A surface that mixes exposed carboxylates with small hydrophobic patches poses an awkward problem: a binder must cover the greasy parts while replacing the hydrogen bonds to water that any buried charge gives up. The site considered here, on methionine--tRNA ligase, was of this kind, and the binder was a nanobody.

The target sequence was: MEEAPVEEKKEEIPTEATYSDFAKLELKVGLVKSAEILEKSEKLLRLTVDFGTEERQVLSGIRKFYSPEDVVGKKFVFVTNLQRRKIMGLESQAMIMAAEDENGIVLLQPEKDITPGSKVC

The starting nanobody was: EVQLLESGGGEVQPGGSLRLSCAASGFTFSSSNISWYRQAPGKQREWVSTITSGDDAYYAESVKGRFTISRDNAKNTLYLQMSSLRAEDTAVYYCAKSVPTEPRKRAVTEHYWGQGTLVTVKP

This is the structural model for those sequences.
Amino acid sequence: MEEAPVEEKKEEIPTEATYSDFAKLELKVGLVKSAEILEKSEKLLRLTVDFGTEERQVLSGIRKFYSPEDVVGKKFVFVTNLQRRKIMGLESQAMIMAAEDENGIVLLQPEKDITPGSKVC
Amino acid sequence: EVQLLESGGGEVQPGGSLRLSCAASGFTFSSSNISWYRQAPGKQREWVSTITSGDDAYYAESVKGRFTISRDNAKNTLYLQMSSLRAEDTAVYYCAKSVPTEPRKRAVTEHYWGQGTLVTVKP
């Protein structure tokens, strides 16, 4: 979540995205199996996320708005094919998706029950 | 008024077991999610486990396979069965219930807390 948007100094053409552009992203439902705070960070949670056939570690800057108990046992939308990043020496292997307004963020969930690892399209 | 009272703490050797209890009152226990937290000296309070009103249980990675959360709705009591205890499990253990939050306020969930019960695992 953090640092997905960066300072945009590149040429930006506010045009329509093609289906091919969208198809480059891999979006999946993940079930958060556990979560923990990181002692040296006021912003990060470390999540263990079940995508059905594998589990992944996800680092996300949602701690100001979500505690571990707020996310465990719930399903959220993740991007699973971004270039992986190390944050504080730990690898983040997906990005949890959120909506933001003036009051902060909310995480995105499937409207009904669905199998972890299901494709989001 | 919400009240939570933990008991069952004590000293144990490494590899030992303890069962913690939390007596709850002042809310509808059977329809609530209830959690255990712990705080070691010099550290932030950390989430340990949650049991939902539907009896689904979730655990911090550090305690999976060693701790079991359970509830007895007839007695309004939450339990934490701890086994294979390690020195790093030494902490004050707290029972916690979420404070209802306003839908538009984006903040970490606040809790009602008990007074805590001390668990000491001797080195």
């Amino acid at each position: 979540m953090e640092e997905a948007p960066v300072e945009e100094k590149k040429e930006e053409i506010p045009t329509e995205a093609t289906y091919s552009d969208f198809a480059k992203l891999e979006l999946k439902v993940g079930l958060v199996k556990s979560a923990e705070i990181l002692e040296k960070s006021e912003k990060l949670l470390r999540l263990t996320v079940d995508f059905g056939t594998e589990e992944r570690q996800v680092l996300s800057g949602i701690r100001k708005f979500y505690s571990p108990e707020d996310v465990v046992g719930k399903k959220f939308v993740f991007v699973t094919n971004l270039q992986r990043r190390k944050i504080m020496g730990l690898e983040s292997q997906a990005m949890i998706m959120a909506a933001e307004d003036e009051n902060g963020i909310v995480l995105l969930q499937p409207e009904k029950d669905i199998t972890p690892g299901s494709k989001v399209c | 008024e919400v009240q939570l009272l933990e008991s069952g703490g004590g000293e144990v050797q490494p590899g030992g077991s303890l069962r913690l209890s939390c007596a709850a009152s002042g809310f509808t226990f059977s329809s609530s999610n209830i959690s255990w937290y712990r705080q070691a000296p010099g550290k932030q309070r950390e989430w340990v486990s949650t049991i939902t009103s539907g009896d689904d249980a979730y655990y911090a990675e550090s305690v999976k396979g060693r701790f079991t959360i359970s509830r007895d709705n007839a007695k309004n009591t939450l339990y934490l069965q701890m086994s294979s205890l390690r020195a790093e499990d030494t902490a004050v253990y707290y029972c916690a219930k979420s404070v209802p939050t306003e839908p538009r306020k984006r903040a970490v969930t606040e809790h009602y807390w008990g007074q805590g019960t001390l668990v000491t695992v001797k080195p």

All structures, and all effects on binding, were computed rather than measured. Numbering ran sequentially along each chain, without an antibody scheme. Each variant was made from, and compared with, the best design up to that point, called the working design.

Following the mutation of arginine 106 to tryptophan, in the nanobody's CDR3 loop, the target was predicted to be bound less well. The arginine had formed a salt bridge with target Asp101 while lying against Phe65, Asn103, Gly104 and Val106. Tryptophan covered similar ground but could not pair with the charge, which probably contributed to the loss.

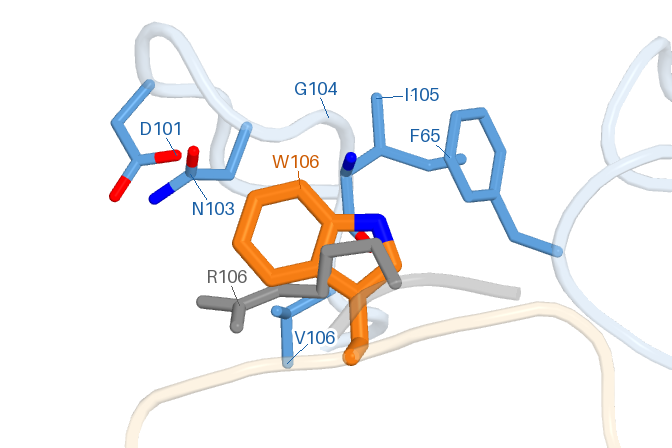
Arginine 106 (gray) to tryptophan (orange), with target residues including Phe65, Asp101 and Val106 in blue. In every panel, a dashed line is a polar contact in that particular model; only those that persist from model to model count as bonds in the text.

The threonine 101 to arginine variant was expected to bind more tightly, and it became the working design. This CDR3 threonine had no lasting contact, whereas the longer, positively charged arginine reached target Asp70 and formed a salt bridge, the likely source of the gain.

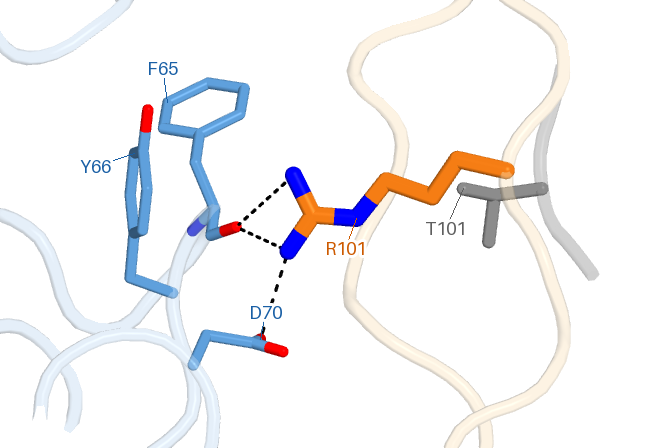
Threonine 101 to arginine, beside target Phe65, Tyr66 and Asp70.

For predicted binding, changing arginine 104 to tyrosine in CDR3 was harmful. The arginine had no steady partner, and tyrosine only grazed target Asn103. However, binder Arg101 lost its salt bridge to target Asp70, suggesting an indirect effect through the loop.

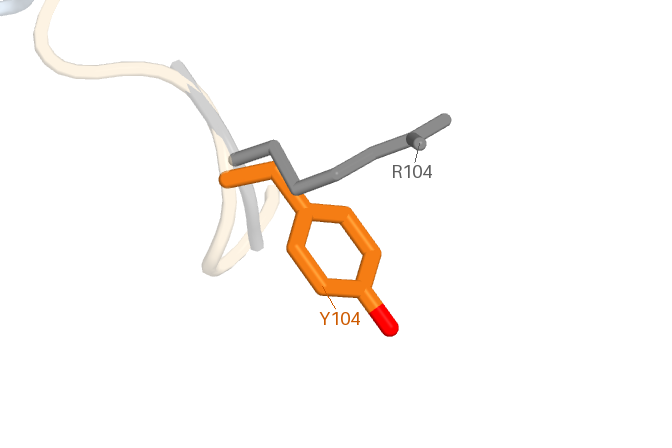
Arginine 104 to tyrosine, with no target residue near enough to draw.

The computed outcome of valine 108 to proline, also in CDR3, was essentially no change, so valine stayed. In the working design, valine merely brushed target Lys64, while proline lay along Lys64 through Ser67. Binder Tyr58 meanwhile lost contact with target Lys33, perhaps offsetting the added packing.

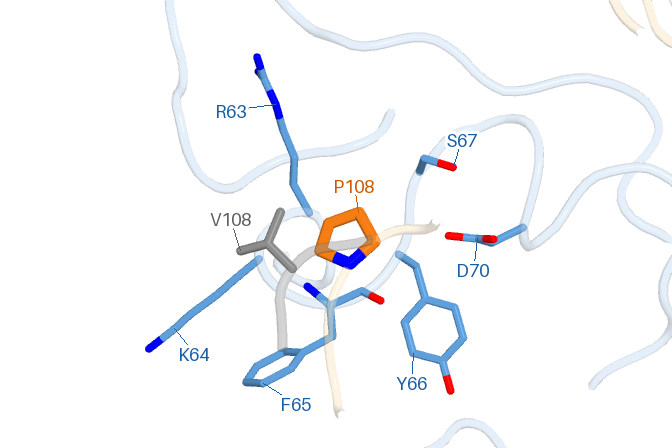
Valine 108 to proline, with target Arg63 through Ser67 and Asp70.

Against the target, the neighboring threonine 109 to proline variant performed better in the model and was carried forward. It exchanged a hydrogen bond to target Asp70 for packing against Phe65, Tyr66 and Ser67. Proline's nonpolar ring plausibly suited this partly aromatic patch, and may also have stiffened the loop.

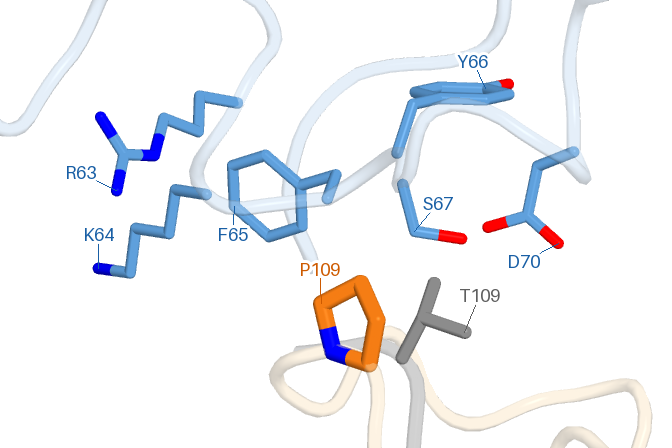
Threonine 109 to proline, near target Phe65, Tyr66, Ser67 and Asp70.

With arginine 104 changed to leucine, the nanobody was predicted to be a looser partner. Both side chains only skimmed target Asn103, and binder Ser35 even gained a hydrogen bond to target Glu69. The contacts did not explain the decline, though both replacements at 104 removed a positive charge near an acidic surface.

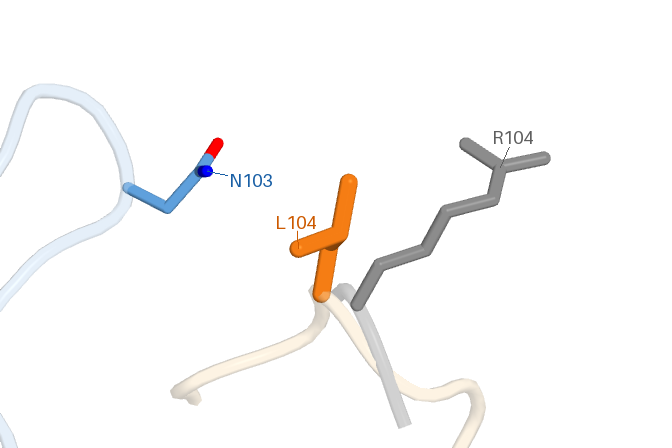
Arginine 104 to leucine, beside target Asn103.

After the mutation of serine 35 to tyrosine, in CDR1, predicted binding was far worse. The small serine had sat just within reach of target Glu69. The variant could not be placed reliably on the target, so crowding by the large ring was a reasonable but unconfirmed explanation.

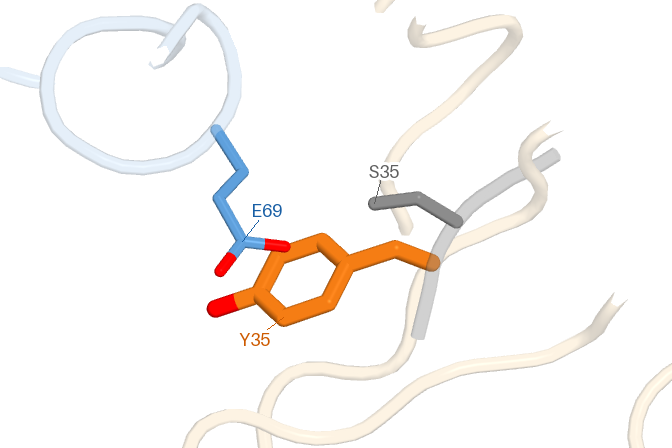
Serine 35 to tyrosine, with target Glu69.

The serine 98 to alanine variant was expected to bind less tightly. Removing this CDR3 hydroxyl removed a hydrogen bond to target Glu69, and a methyl group offered the carboxylate little in return. Binder Tyr58, Ala60 and Glu61 also lost contacts with target Lys33 or Glu36, so the cost may have spread.

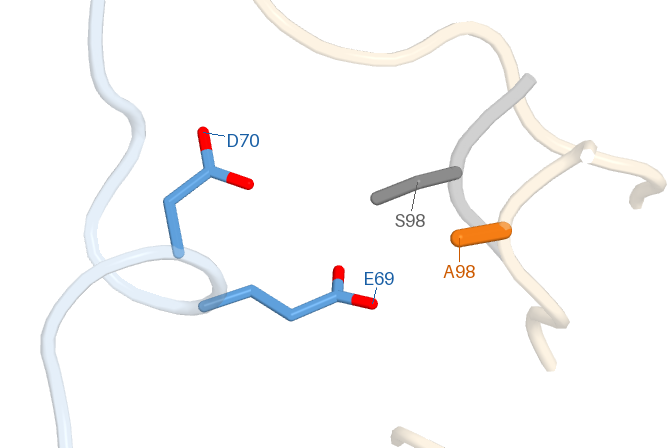
Serine 98 to alanine, near target Glu69 and Asp70.

For modelled binding, proline 109 to asparagine was detrimental. Asparagine hydrogen-bonded to target Asp70, as threonine once had, but gave up the packing on Phe65, Tyr66 and Ser67. That patch appeared to be worth more than the polar contact.

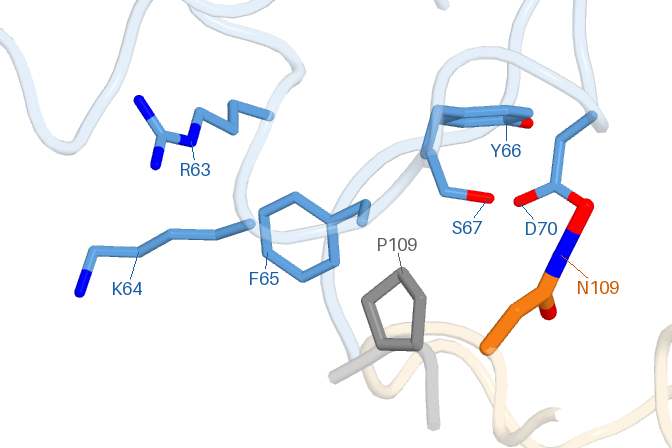
Proline 109 to asparagine, with target Phe65, Tyr66, Ser67 and Asp70.

The predicted outcome of tyrosine 58 to valine, in CDR2, was a large loss. The tyrosine had rested across target Lys33, Val72 and Gly73, a span probably too wide for a short, branched side chain. No dependable arrangement of the complex emerged.

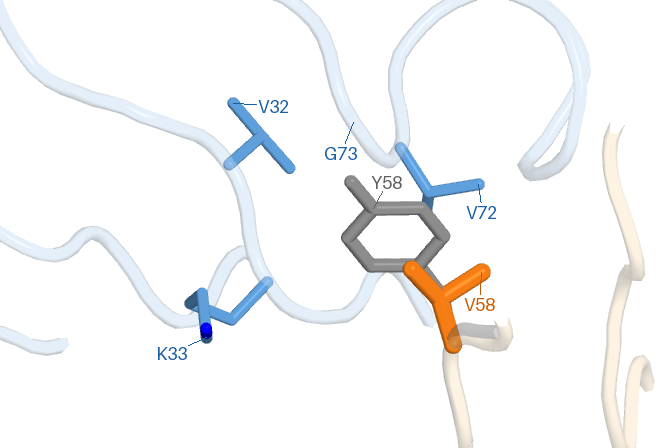
Tyrosine 58 to valine, laid onto the earlier design's pose beside target Val32, Lys33, Val72 and Gly73.

The tyrosine 58 to leucine variant performed far worse than the working design in the prediction, and its placement was also uncertain. Leucine offered more nonpolar bulk than valine, so hydrophobicity alone seemed unable to replace the flat ring on target Lys33, Val72 and Gly73.

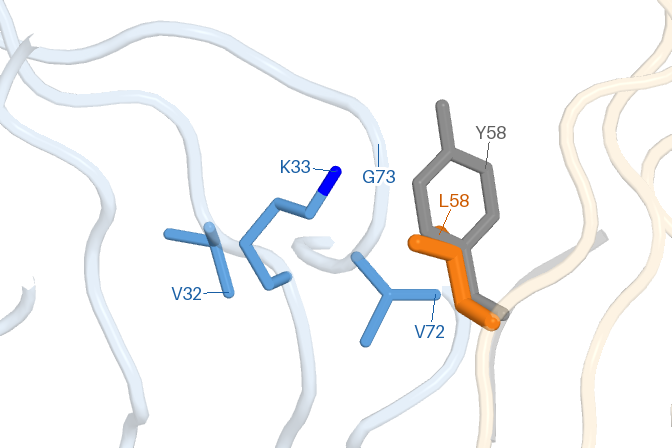
Tyrosine 58 to leucine, with target Val32, Lys33, Val72 and Gly73.

Changing serine 35 to arginine made the nanobody a much looser predicted partner, with no trustworthy binding geometry. A positive charge beside target Glu69 might have looked attractive, but the long side chain probably lacked room where serine had fitted.

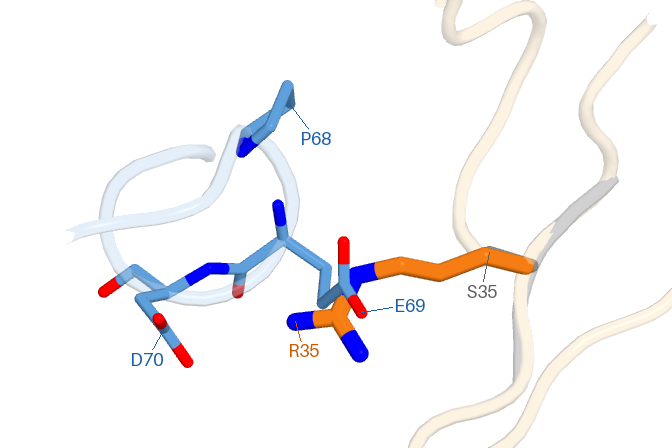
Serine 35 to arginine, laid onto the earlier design's pose near target Pro68, Glu69 and Asp70.

Following serine 35 to phenylalanine, the target was expected to be bound less well. The ring pressed against target Glu69, which serine had only grazed, but could donate no hydrogen bond to it. The penalty was smaller than for tyrosine or arginine, yet all three results argued against bulk here.

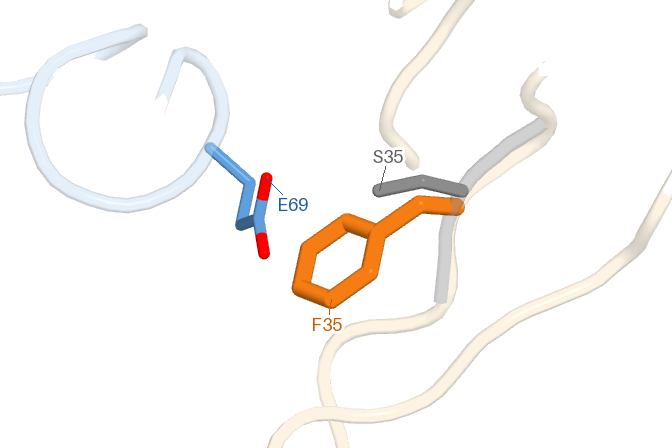
Serine 35 to phenylalanine, beside target Glu69.

The proline 109 to glutamine variant was predicted to bind more weakly. Glutamine touched target Ser67 and Asp70 but left Phe65 and Tyr66. Like threonine and asparagine, it seemed a poorer match for the aromatic patch than proline.

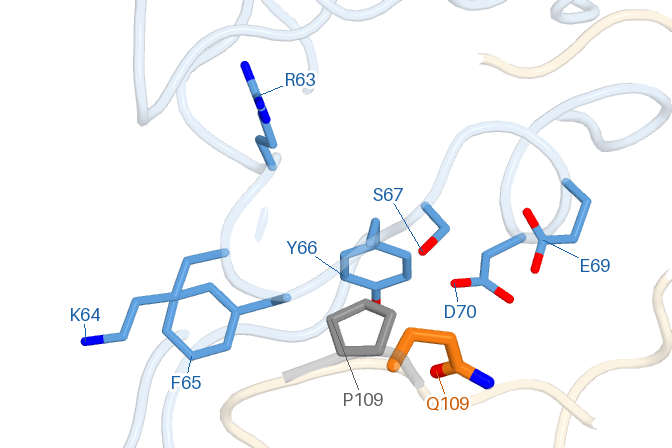
Proline 109 to glutamine, near target Phe65, Tyr66, Ser67 and Asp70.

For computed binding, valine 108 to proline, now tried beside binder Pro109, was beneficial and was kept. Both residues only brushed target Lys64, so direct contacts offered no explanation. Because the same mutation had been neutral beside Thr109, the consecutive prolines may have held CDR3 in a favorable shape.

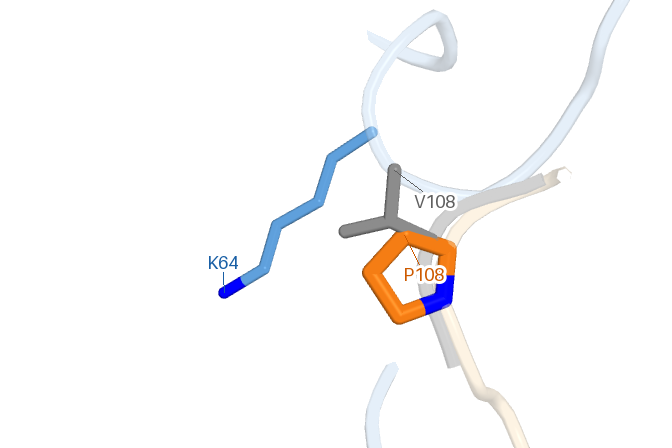
Valine 108 to proline, with target Lys64.

The modelled result of tyrosine 58 to glutamine was a severe loss, and the variant found no convincing position on the target. A flexible polar side chain apparently could not replace the ring on target Lys33, Val72 and Gly73 any more than the aliphatic ones had.

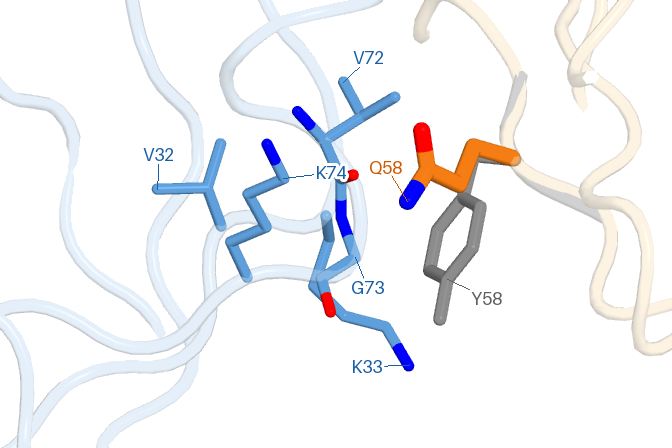
Tyrosine 58 to glutamine, laid onto the earlier design's pose near target Lys33, Val72 and Gly73.

The proline 103 to leucine variant performed better in the prediction and became the working design. Neither residue at this CDR3 position made steady contact, so the effect was presumably indirect. Binder Ser35 gained a hydrogen bond and packing with target Glu69, while binder Ser98 traded its hydrogen bond there for packing. Binder His111 lost its packing on that glutamate, and binder Arg101 its salt bridge to target Asp70. The loop may have resettled, but these mixed changes pointed to no single cause.

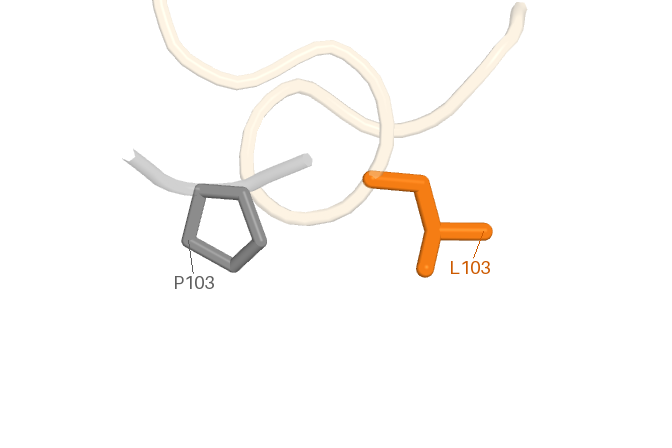
Proline 103 to leucine, with the old binder laid onto the new pose and no target residue near enough to draw.

With arginine 101 changed to proline, the nanobody was expected to hold the target more loosely. By then the arginine lay against target Tyr66 and hydrogen-bonded both to it and to the backbone of Phe65 and Ile105. Proline, unable to donate such bonds, simply rested on target Asp70, and binder Ser35 lost its hold on target Glu69. Both losses probably mattered.

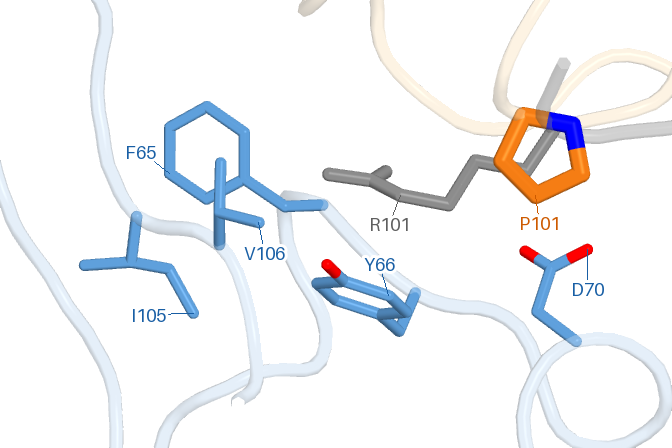
Arginine 101 to proline, with target Phe65, Tyr66, Asp70, Ile105 and Val106.

The best design overall carried threonine 101 to arginine, proline 103 to leucine, valine 108 to proline and threonine 109 to proline. It was predicted to bind far better than the starting nanobody, with a confidently modelled interface.

Its sequence was: EVQLLESGGGEVQPGGSLRLSCAASGFTFSSSNISWYRQAPGKQREWVSTITSGDDAYYAESVKGRFTISRDNAKNTLYLQMSSLRAEDTAVYYCAKSVPRELRKRAPPEHYWGQGTLVTVKP

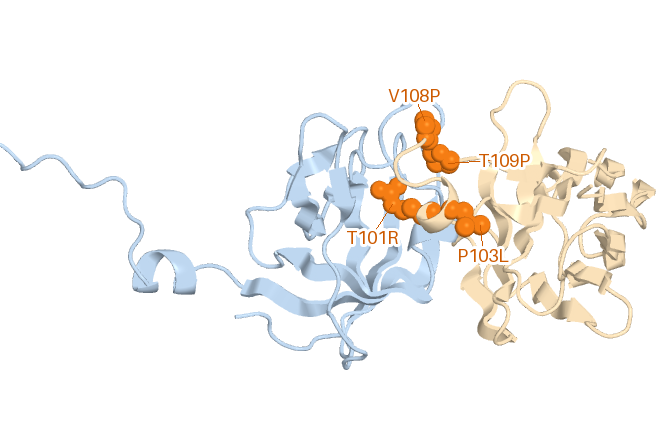
The whole final complex, with the target pale blue, the binder pale orange and the side chains that differ from the start as orange spheres.

Taken together, the predictions favored a binder that surrounded target Glu69 with polar side chains: small serines at 35 and 98, joined by Tyr37 and His111. They favored the ring of binder Tyr58 over target Lys33, Val72 and Gly73. Framework residues Gln44, Trp47 and Glu61 extended the interface, although they were never varied.

In CDR3, the predictions favored arginine at 101 for hydrogen bonds around target Phe65 and Tyr66, and at 104 and 106, which in the best design paired with target Asp70 and Asp101, respectively. They also preferred proline at 109 against the aromatic patch, a second proline at 108 once that was present, and leucine over proline at 103. They disfavored replacing those arginines, removing the hydroxyl at 98 or placing a polar side chain at 109, and the heaviest penalties came from tyrosine or arginine at 35 and from losing the ring at 58.